The starting design was a 68-residue minibinder of three helices, set against a flavodoxin-like domain-containing protein from Actinomycetes. The binding effects and structures described here all came from computation, and none was measured.

Target sequence: MSVLVVYESMFGNTKSIAEAVADGLREALTQRGDSVPLTLQEVTEAPEALPDDVTLLVLGGPTHALSMSRESTREDALEKAQDTDPARKATGVREWIAKASVPPHVTVVTFDTKVKKAFVPGSAARSAAKALHGRGIPDVERGETFWVAGTPGPLLDGESERARAWGAGLVEHL

Starting binder sequence: MSREELFEELLEELERFMDRHMNSPEDRELRETLLKVFRKYFSEDLPDGSLEEIREAFEEFMEAVLTF

The binder rested mainly on target loops. From its first helix, R20 and H21 made polar contacts with target S72 and D76. Its second helix paired E26 and D27 with target R70 and laid a row of side chains along target L66, F119 and P121. Its third helix and tail ran past target V115, K117 and V120, ending with F68 against target F11. This design was the first template, the best design so far, against which a new variant was compared.

The substitution L30D raised predicted affinity by a large margin. In the binder's second helix, leucine had packed against target L66, and aspartate kept that contact, while binder R20 gained packing against target S72. A shorter, charged side chain evidently suited the site, although these small contact changes did not explain so large a gain. The variant became the template.

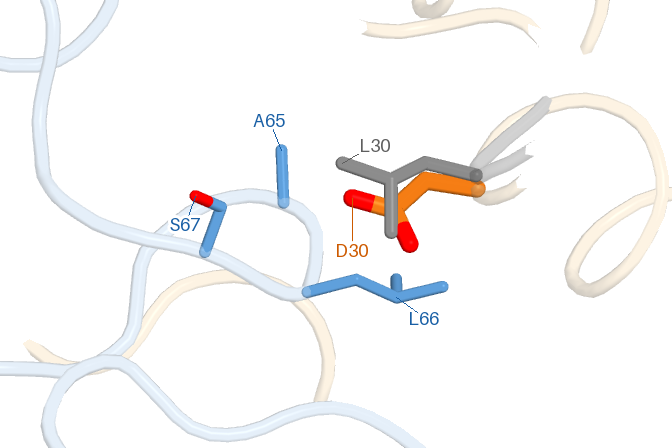
Binder L30D beside target A65, L66 and S67, with the old side chain in gray, the new one in orange and target residues in blue. Throughout, dashed lines are the polar contacts of just the one model drawn; only those that persist from model to model count as bonds in the text.

The outcome of T33I was a predicted loss of binding. Both threonine and isoleucine, one turn further along the same helix, touched target L66 and P121, and binder V65 picked up packing against target A65. Isoleucine is larger and lacks the hydroxyl group, and either difference may have mattered, but the contacts showed no clear cause. T33 was retained.

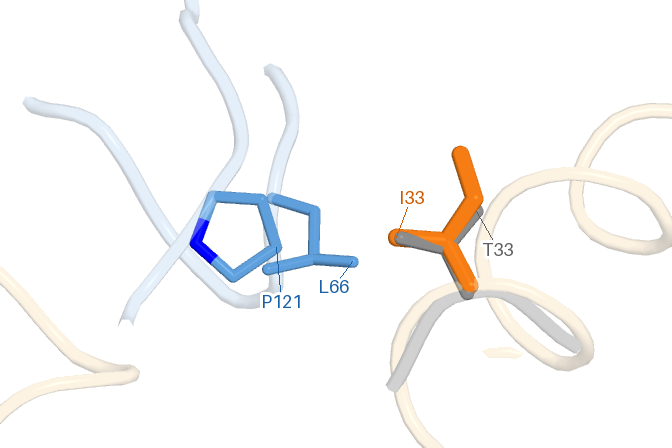
Binder T33I with target L66 and P121.

F68W was affinity-neutral in the prediction. The terminal phenylalanine had lain against target F11, A77, K80 and T151. Tryptophan kept F11, A77 and T151 and exchanged K80 for D76, suggesting that the larger ring did much the same job. The template stayed as it was.

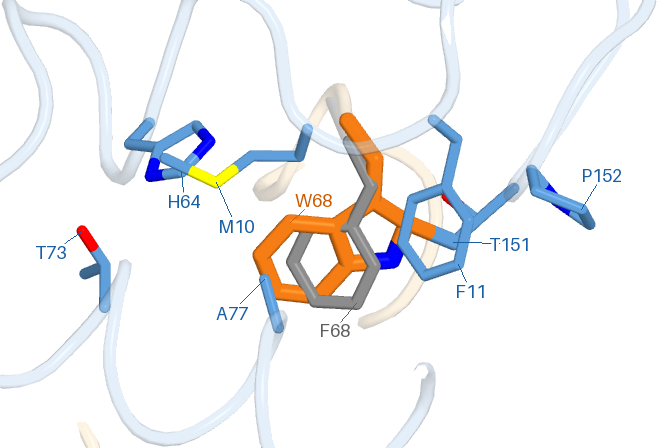
Binder F68W among target residues including F11, A77 and T151.

Together, A64M and F68Y sharply lowered predicted affinity. In the third helix, methionine kept alanine's contacts with target V115 and K117 and reached on to F119. Tyrosine preserved the packing of phenylalanine and added backbone hydrogen bonds with target M10, F11 and T151. The variant thus gained contacts yet fared much worse, and with both substitutions present, neither could be blamed alone. It was set aside.

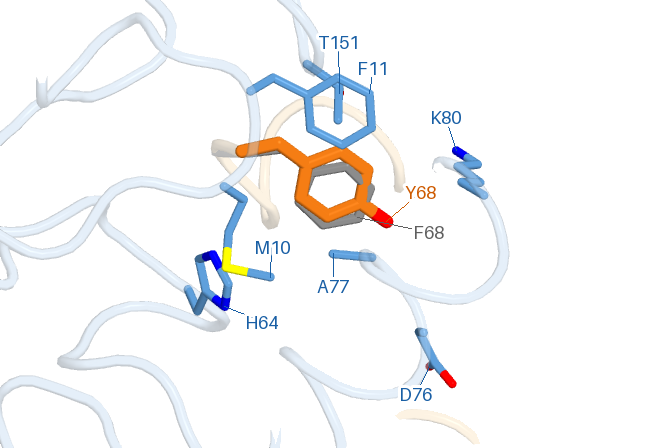
Binder F68Y among target residues including M10, F11, K80 and T151.

The result of V37A with L66M was a gain in modelled binding. Valine in the second helix had touched target F119 and P121, whereas alanine touched only P121. At the end of the third helix, methionine kept leucine's contact with target T73 and also met H64, and binder E63 gained a hydrogen bond to the backbone of target T151. Less bulk at one site or more flexibility at the other may have let the helices settle more comfortably. Both substitutions entered the template.

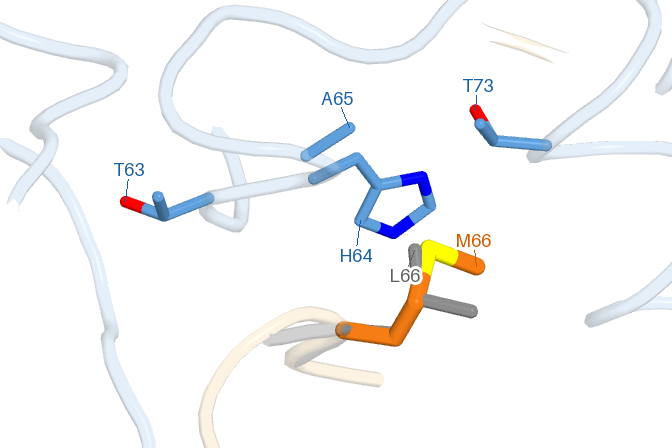
Binder L66M with target T63, H64, A65 and T73.

The pair T67G and F68Q was predicted to be affinity-enhancing. Threonine in the binder's tail had packed against target P62, T63 and T113 through V115, and had hydrogen-bonded to T63, H64 and V115. Glycine gave these up and made a backbone hydrogen bond to target T151. Glutamine left the aromatic ring's site beside target F11 and took over part of threonine's, packing on P62, T113, V148 and T151 and hydrogen-bonding to H64 and T113.

Glycine's backbone freedom plausibly allowed the tail to turn so that the glutamine amide could find polar partners, though neither substitution was tested alone. Elsewhere, binder E26 gained a salt bridge to target R94, binder K40 met target F119, and binder Y41 hydrogen-bonded to target K117. The pair was carried forward.

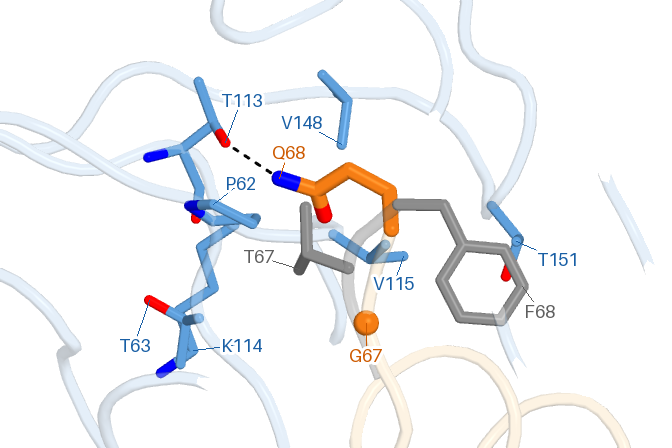
Binder T67G and F68Q among target residues including P62, T113, V148 and T151.

T33A combined with A37L cut predicted affinity steeply. Alanine at position 33 no longer held target L66 or P121, and leucine at position 37 traded P121 for F119 and V120. Binder L34, K40 and Y41 also lost contacts. Removing bulk at one turn and adding it at the next may have shifted the second helix on the target, although the share of each substitution was unknown. The template kept T33 and A37.

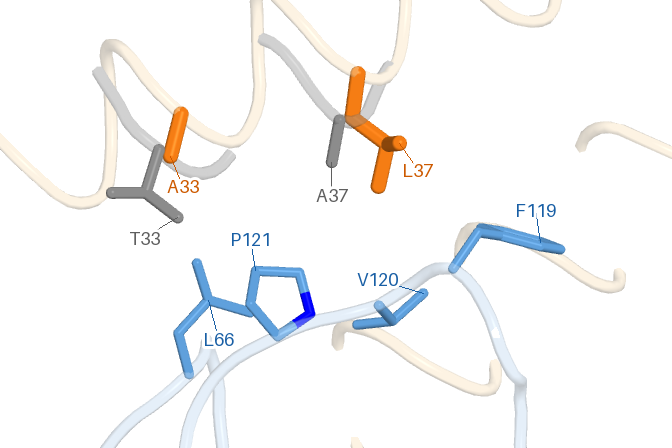
Binder T33A and A37L with target L66, F119, V120 and P121.

The outcome of E60S was no real change in computed binding. Glutamate in the third helix had formed a salt bridge with target K117, while serine merely rested against that lysine. Binder E26 also lost its bridges to target R70 and R94. Exposed charge pairs compete with water and often contribute little net energy, which may explain the tolerance. The substitution was not adopted.

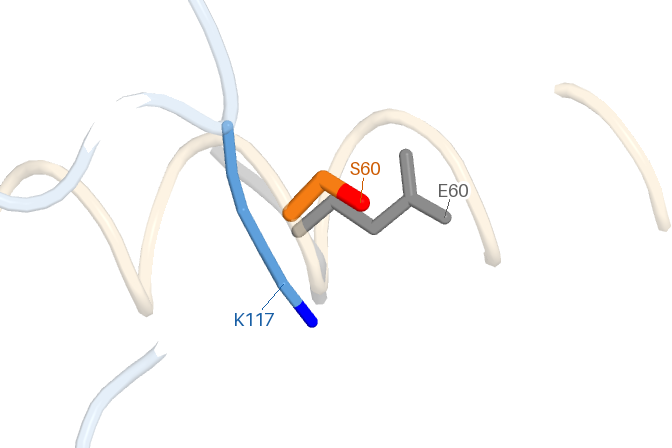
Binder E60S beside target K117.

The combination of F17S, E26M, Y41Q and E63D was strongly affinity-reducing in the prediction. Serine in the first helix lost phenylalanine's packing on target A65. In the second helix, methionine could not replace glutamate's salt bridges to target R70 and R94, and glutamine lost tyrosine's hydrogen bond to K117, only grazing F119. Aspartate in the third helix still hydrogen-bonded to target T151 and found K80, but gave up packing on G150 and T151. Several parts of the interface had thinned at once, so no single cause could be identified, and the variant was dropped.

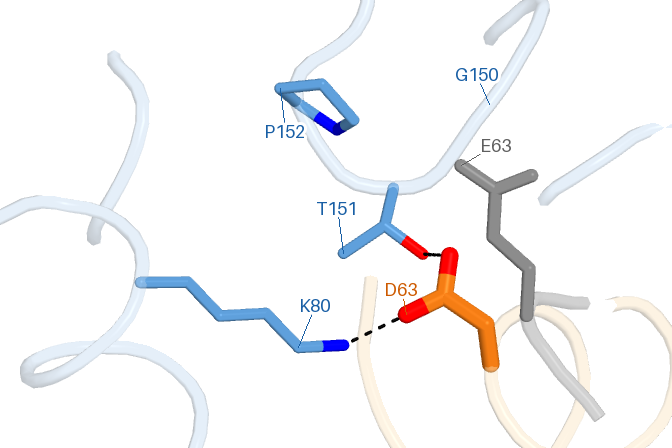
Binder E63D with target K80, G150, T151 and P152.

R20K left predicted affinity essentially unchanged. Arginine in the first helix had contacted target S72 and formed salt bridges with E75 and D76, of which lysine kept only the bridge to D76. Binder E26 again lost its salt bridges without evident cost. A positive charge near target D76 appeared to serve as well as arginine's wider network. The template was unaltered.

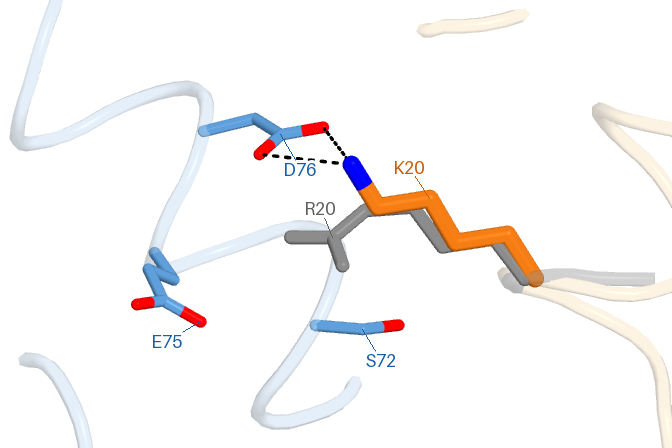
Binder R20K with target S72, E75 and D76.

The result of D45N, E60D, A64Q and G67A together was a large loss of modelled binding. Asparagine at the end of the second helix barely retained aspartate's contact with target F119, and the shortened acid at position 60 no longer reached target K117. Glutamine at position 64 stayed on target K117 and V120 but lost V115. Alanine at position 67 lost glycine's hydrogen bond to target T151, and binder Q68 came off target P62. Crowding at position 64 and a stiffer tail were both plausible causes, and none of the substitutions was kept.

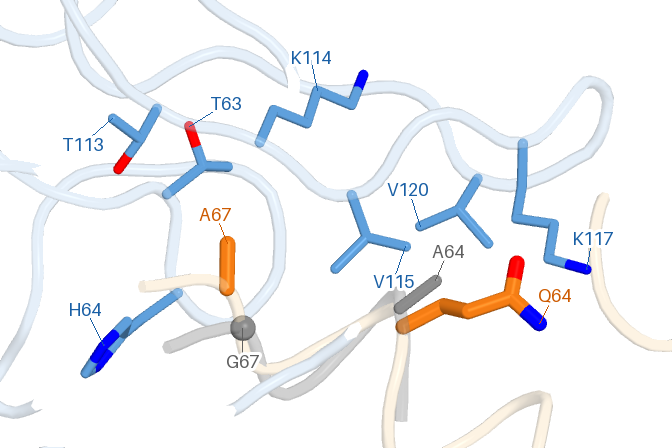
Binder A64Q and G67A among target residues including T63, V115, K117 and V120.

A64M on its own was predicted to be strongly affinity-reducing. Alanine had fitted against target V115, K117 and V120, whereas methionine lost V115. Farther away, binder L34 and A37 lost their packing on target L66 and P121. This suggested that the long side chain had displaced the binder, and that it could have contributed to the earlier loss alongside F68Y. Alanine remained.

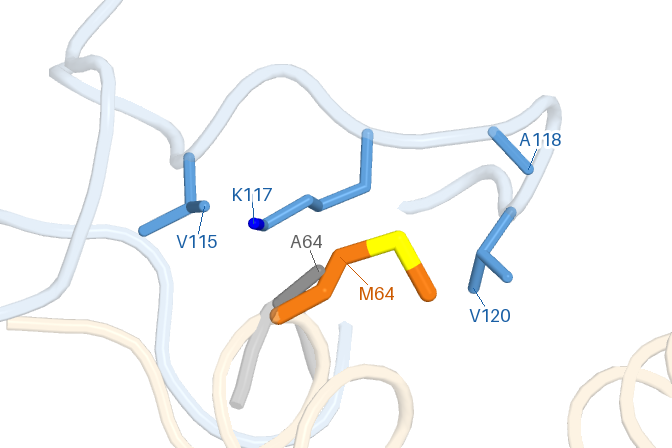
Binder A64M with target V115, K117, A118 and V120.

A64Y lowered predicted affinity. Tyrosine kept target V115 and K117 but touched F119 in place of V120. Binder F61 also met target F119, while binder K40 and D45 lost it and Y41 lost its hydrogen bond to target K117. The ring seemed to disturb the second helix's hold on this loop, and the variant was not taken further.

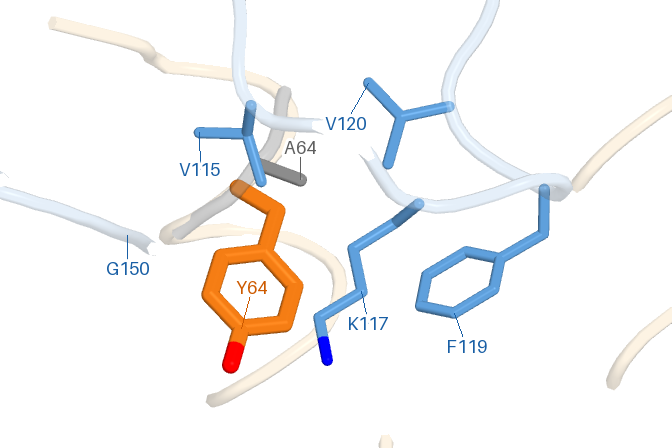
Binder A64Y with target V115, K117, F119, V120 and G150.

The outcome of A64L was a loss of computed binding. Like tyrosine, leucine exchanged target V120 for F119, and binder K40 and Y41 lost their contacts. New backbone hydrogen bonds from binder E63 and M66 did not compensate. Flexible, aromatic and branched side chains had all fared worse than alanine, pointing to limited room, although the penalty did not simply follow size. The template was again retained.

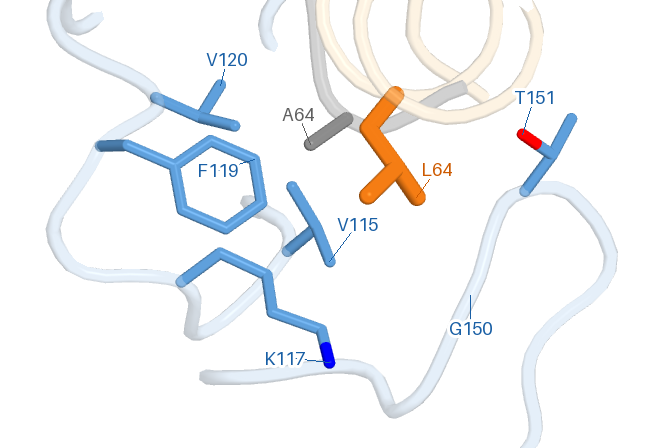
Binder A64L among target residues including V115, K117, F119 and V120.

The set R20K, E60S, A64G and M66A was affinity-enhancing in the prediction. Lysine kept the salt bridge to target D76, and serine only brushed K117. Glycine lay lightly against target V115, K117 and V120, while alanine at position 66 gave up T73 and skimmed T63, H64 and A65. Binder Y41 lost its hydrogen bond and Q68 some packing, but Y41, F61 and E63 gained packing on target A118, F119 and K117, respectively.

Because R20K and E60S had each been neutral, the smaller residues at positions 64 and 66 were the likelier source of the gain, perhaps by letting the third helix seat more closely. Neither was isolated, however, and all four substitutions were carried forward.

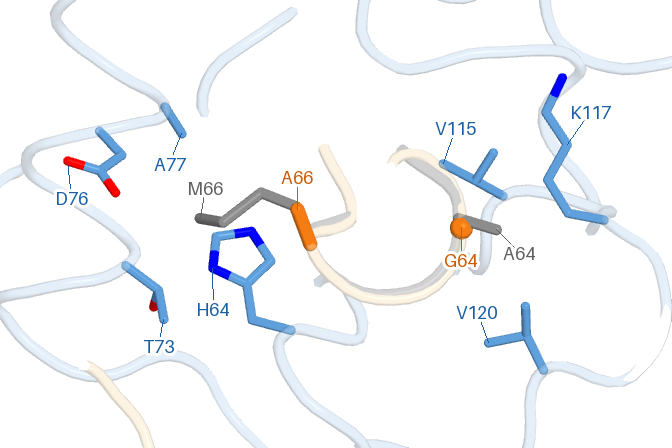
Binder A64G and M66A among target residues including H64, T73, V115, K117 and V120.

This variant was the best overall, with a confidently modelled interface and far stronger predicted binding than the starting design. It carried R20K, L30D, V37A, E60S, A64G, L66A, T67G and F68Q. In this complex, binder D30 also formed a salt bridge with target R126, a possible reason why an acid suited that position.

Final binder sequence: MSREELFEELLEELERFMDKHMNSPEDREDRETLLKAFRKYFSEDLPDGSLEEIREAFESFMEGVAGQ

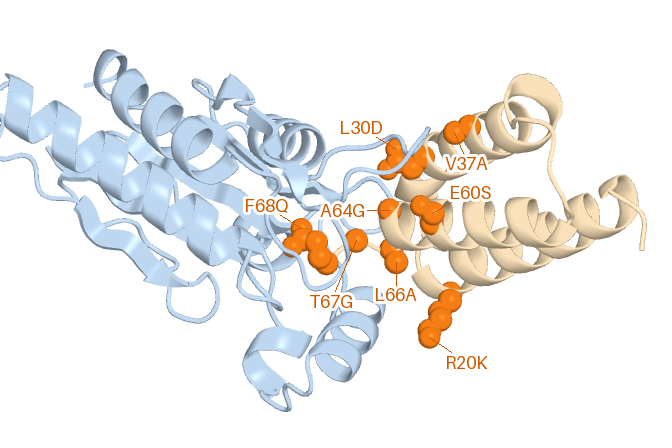
The whole final complex, with the target in pale blue, the binder in pale orange and side chains that differ from the start as orange spheres.

The predictions favored a binder that combined close packing on the target's loops with well-placed polar groups. Aspartate at binder position 30, near target L66 and R126, had the clearest individual support. Nonpolar contact came from binder F17 and M22 on target A65, from T33, L34 and A37 on target L66 or P121, and from Y41, F61 and V65 on the target's A118 to V120 loop. Binder H21 bonded to target S72 and D76, D27 to R70, and E63 to K117 and T151, although most of these residues were never varied alone. Position 20 accepted either lysine or arginine, and the salt bridges from positions 26 and 60 appeared dispensable.

Where the helices approached the target, the predictions favored small residues: alanine or glycine at position 64 and, on evidence from combined substitutions, alanine at 37 and 66. In the tail, they preferred glycine followed by a glutamine able to hydrogen-bond to target T113. They argued against isoleucine in place of T33, against stripping several contacts at once and, most consistently, against any side chain larger than alanine at position 64.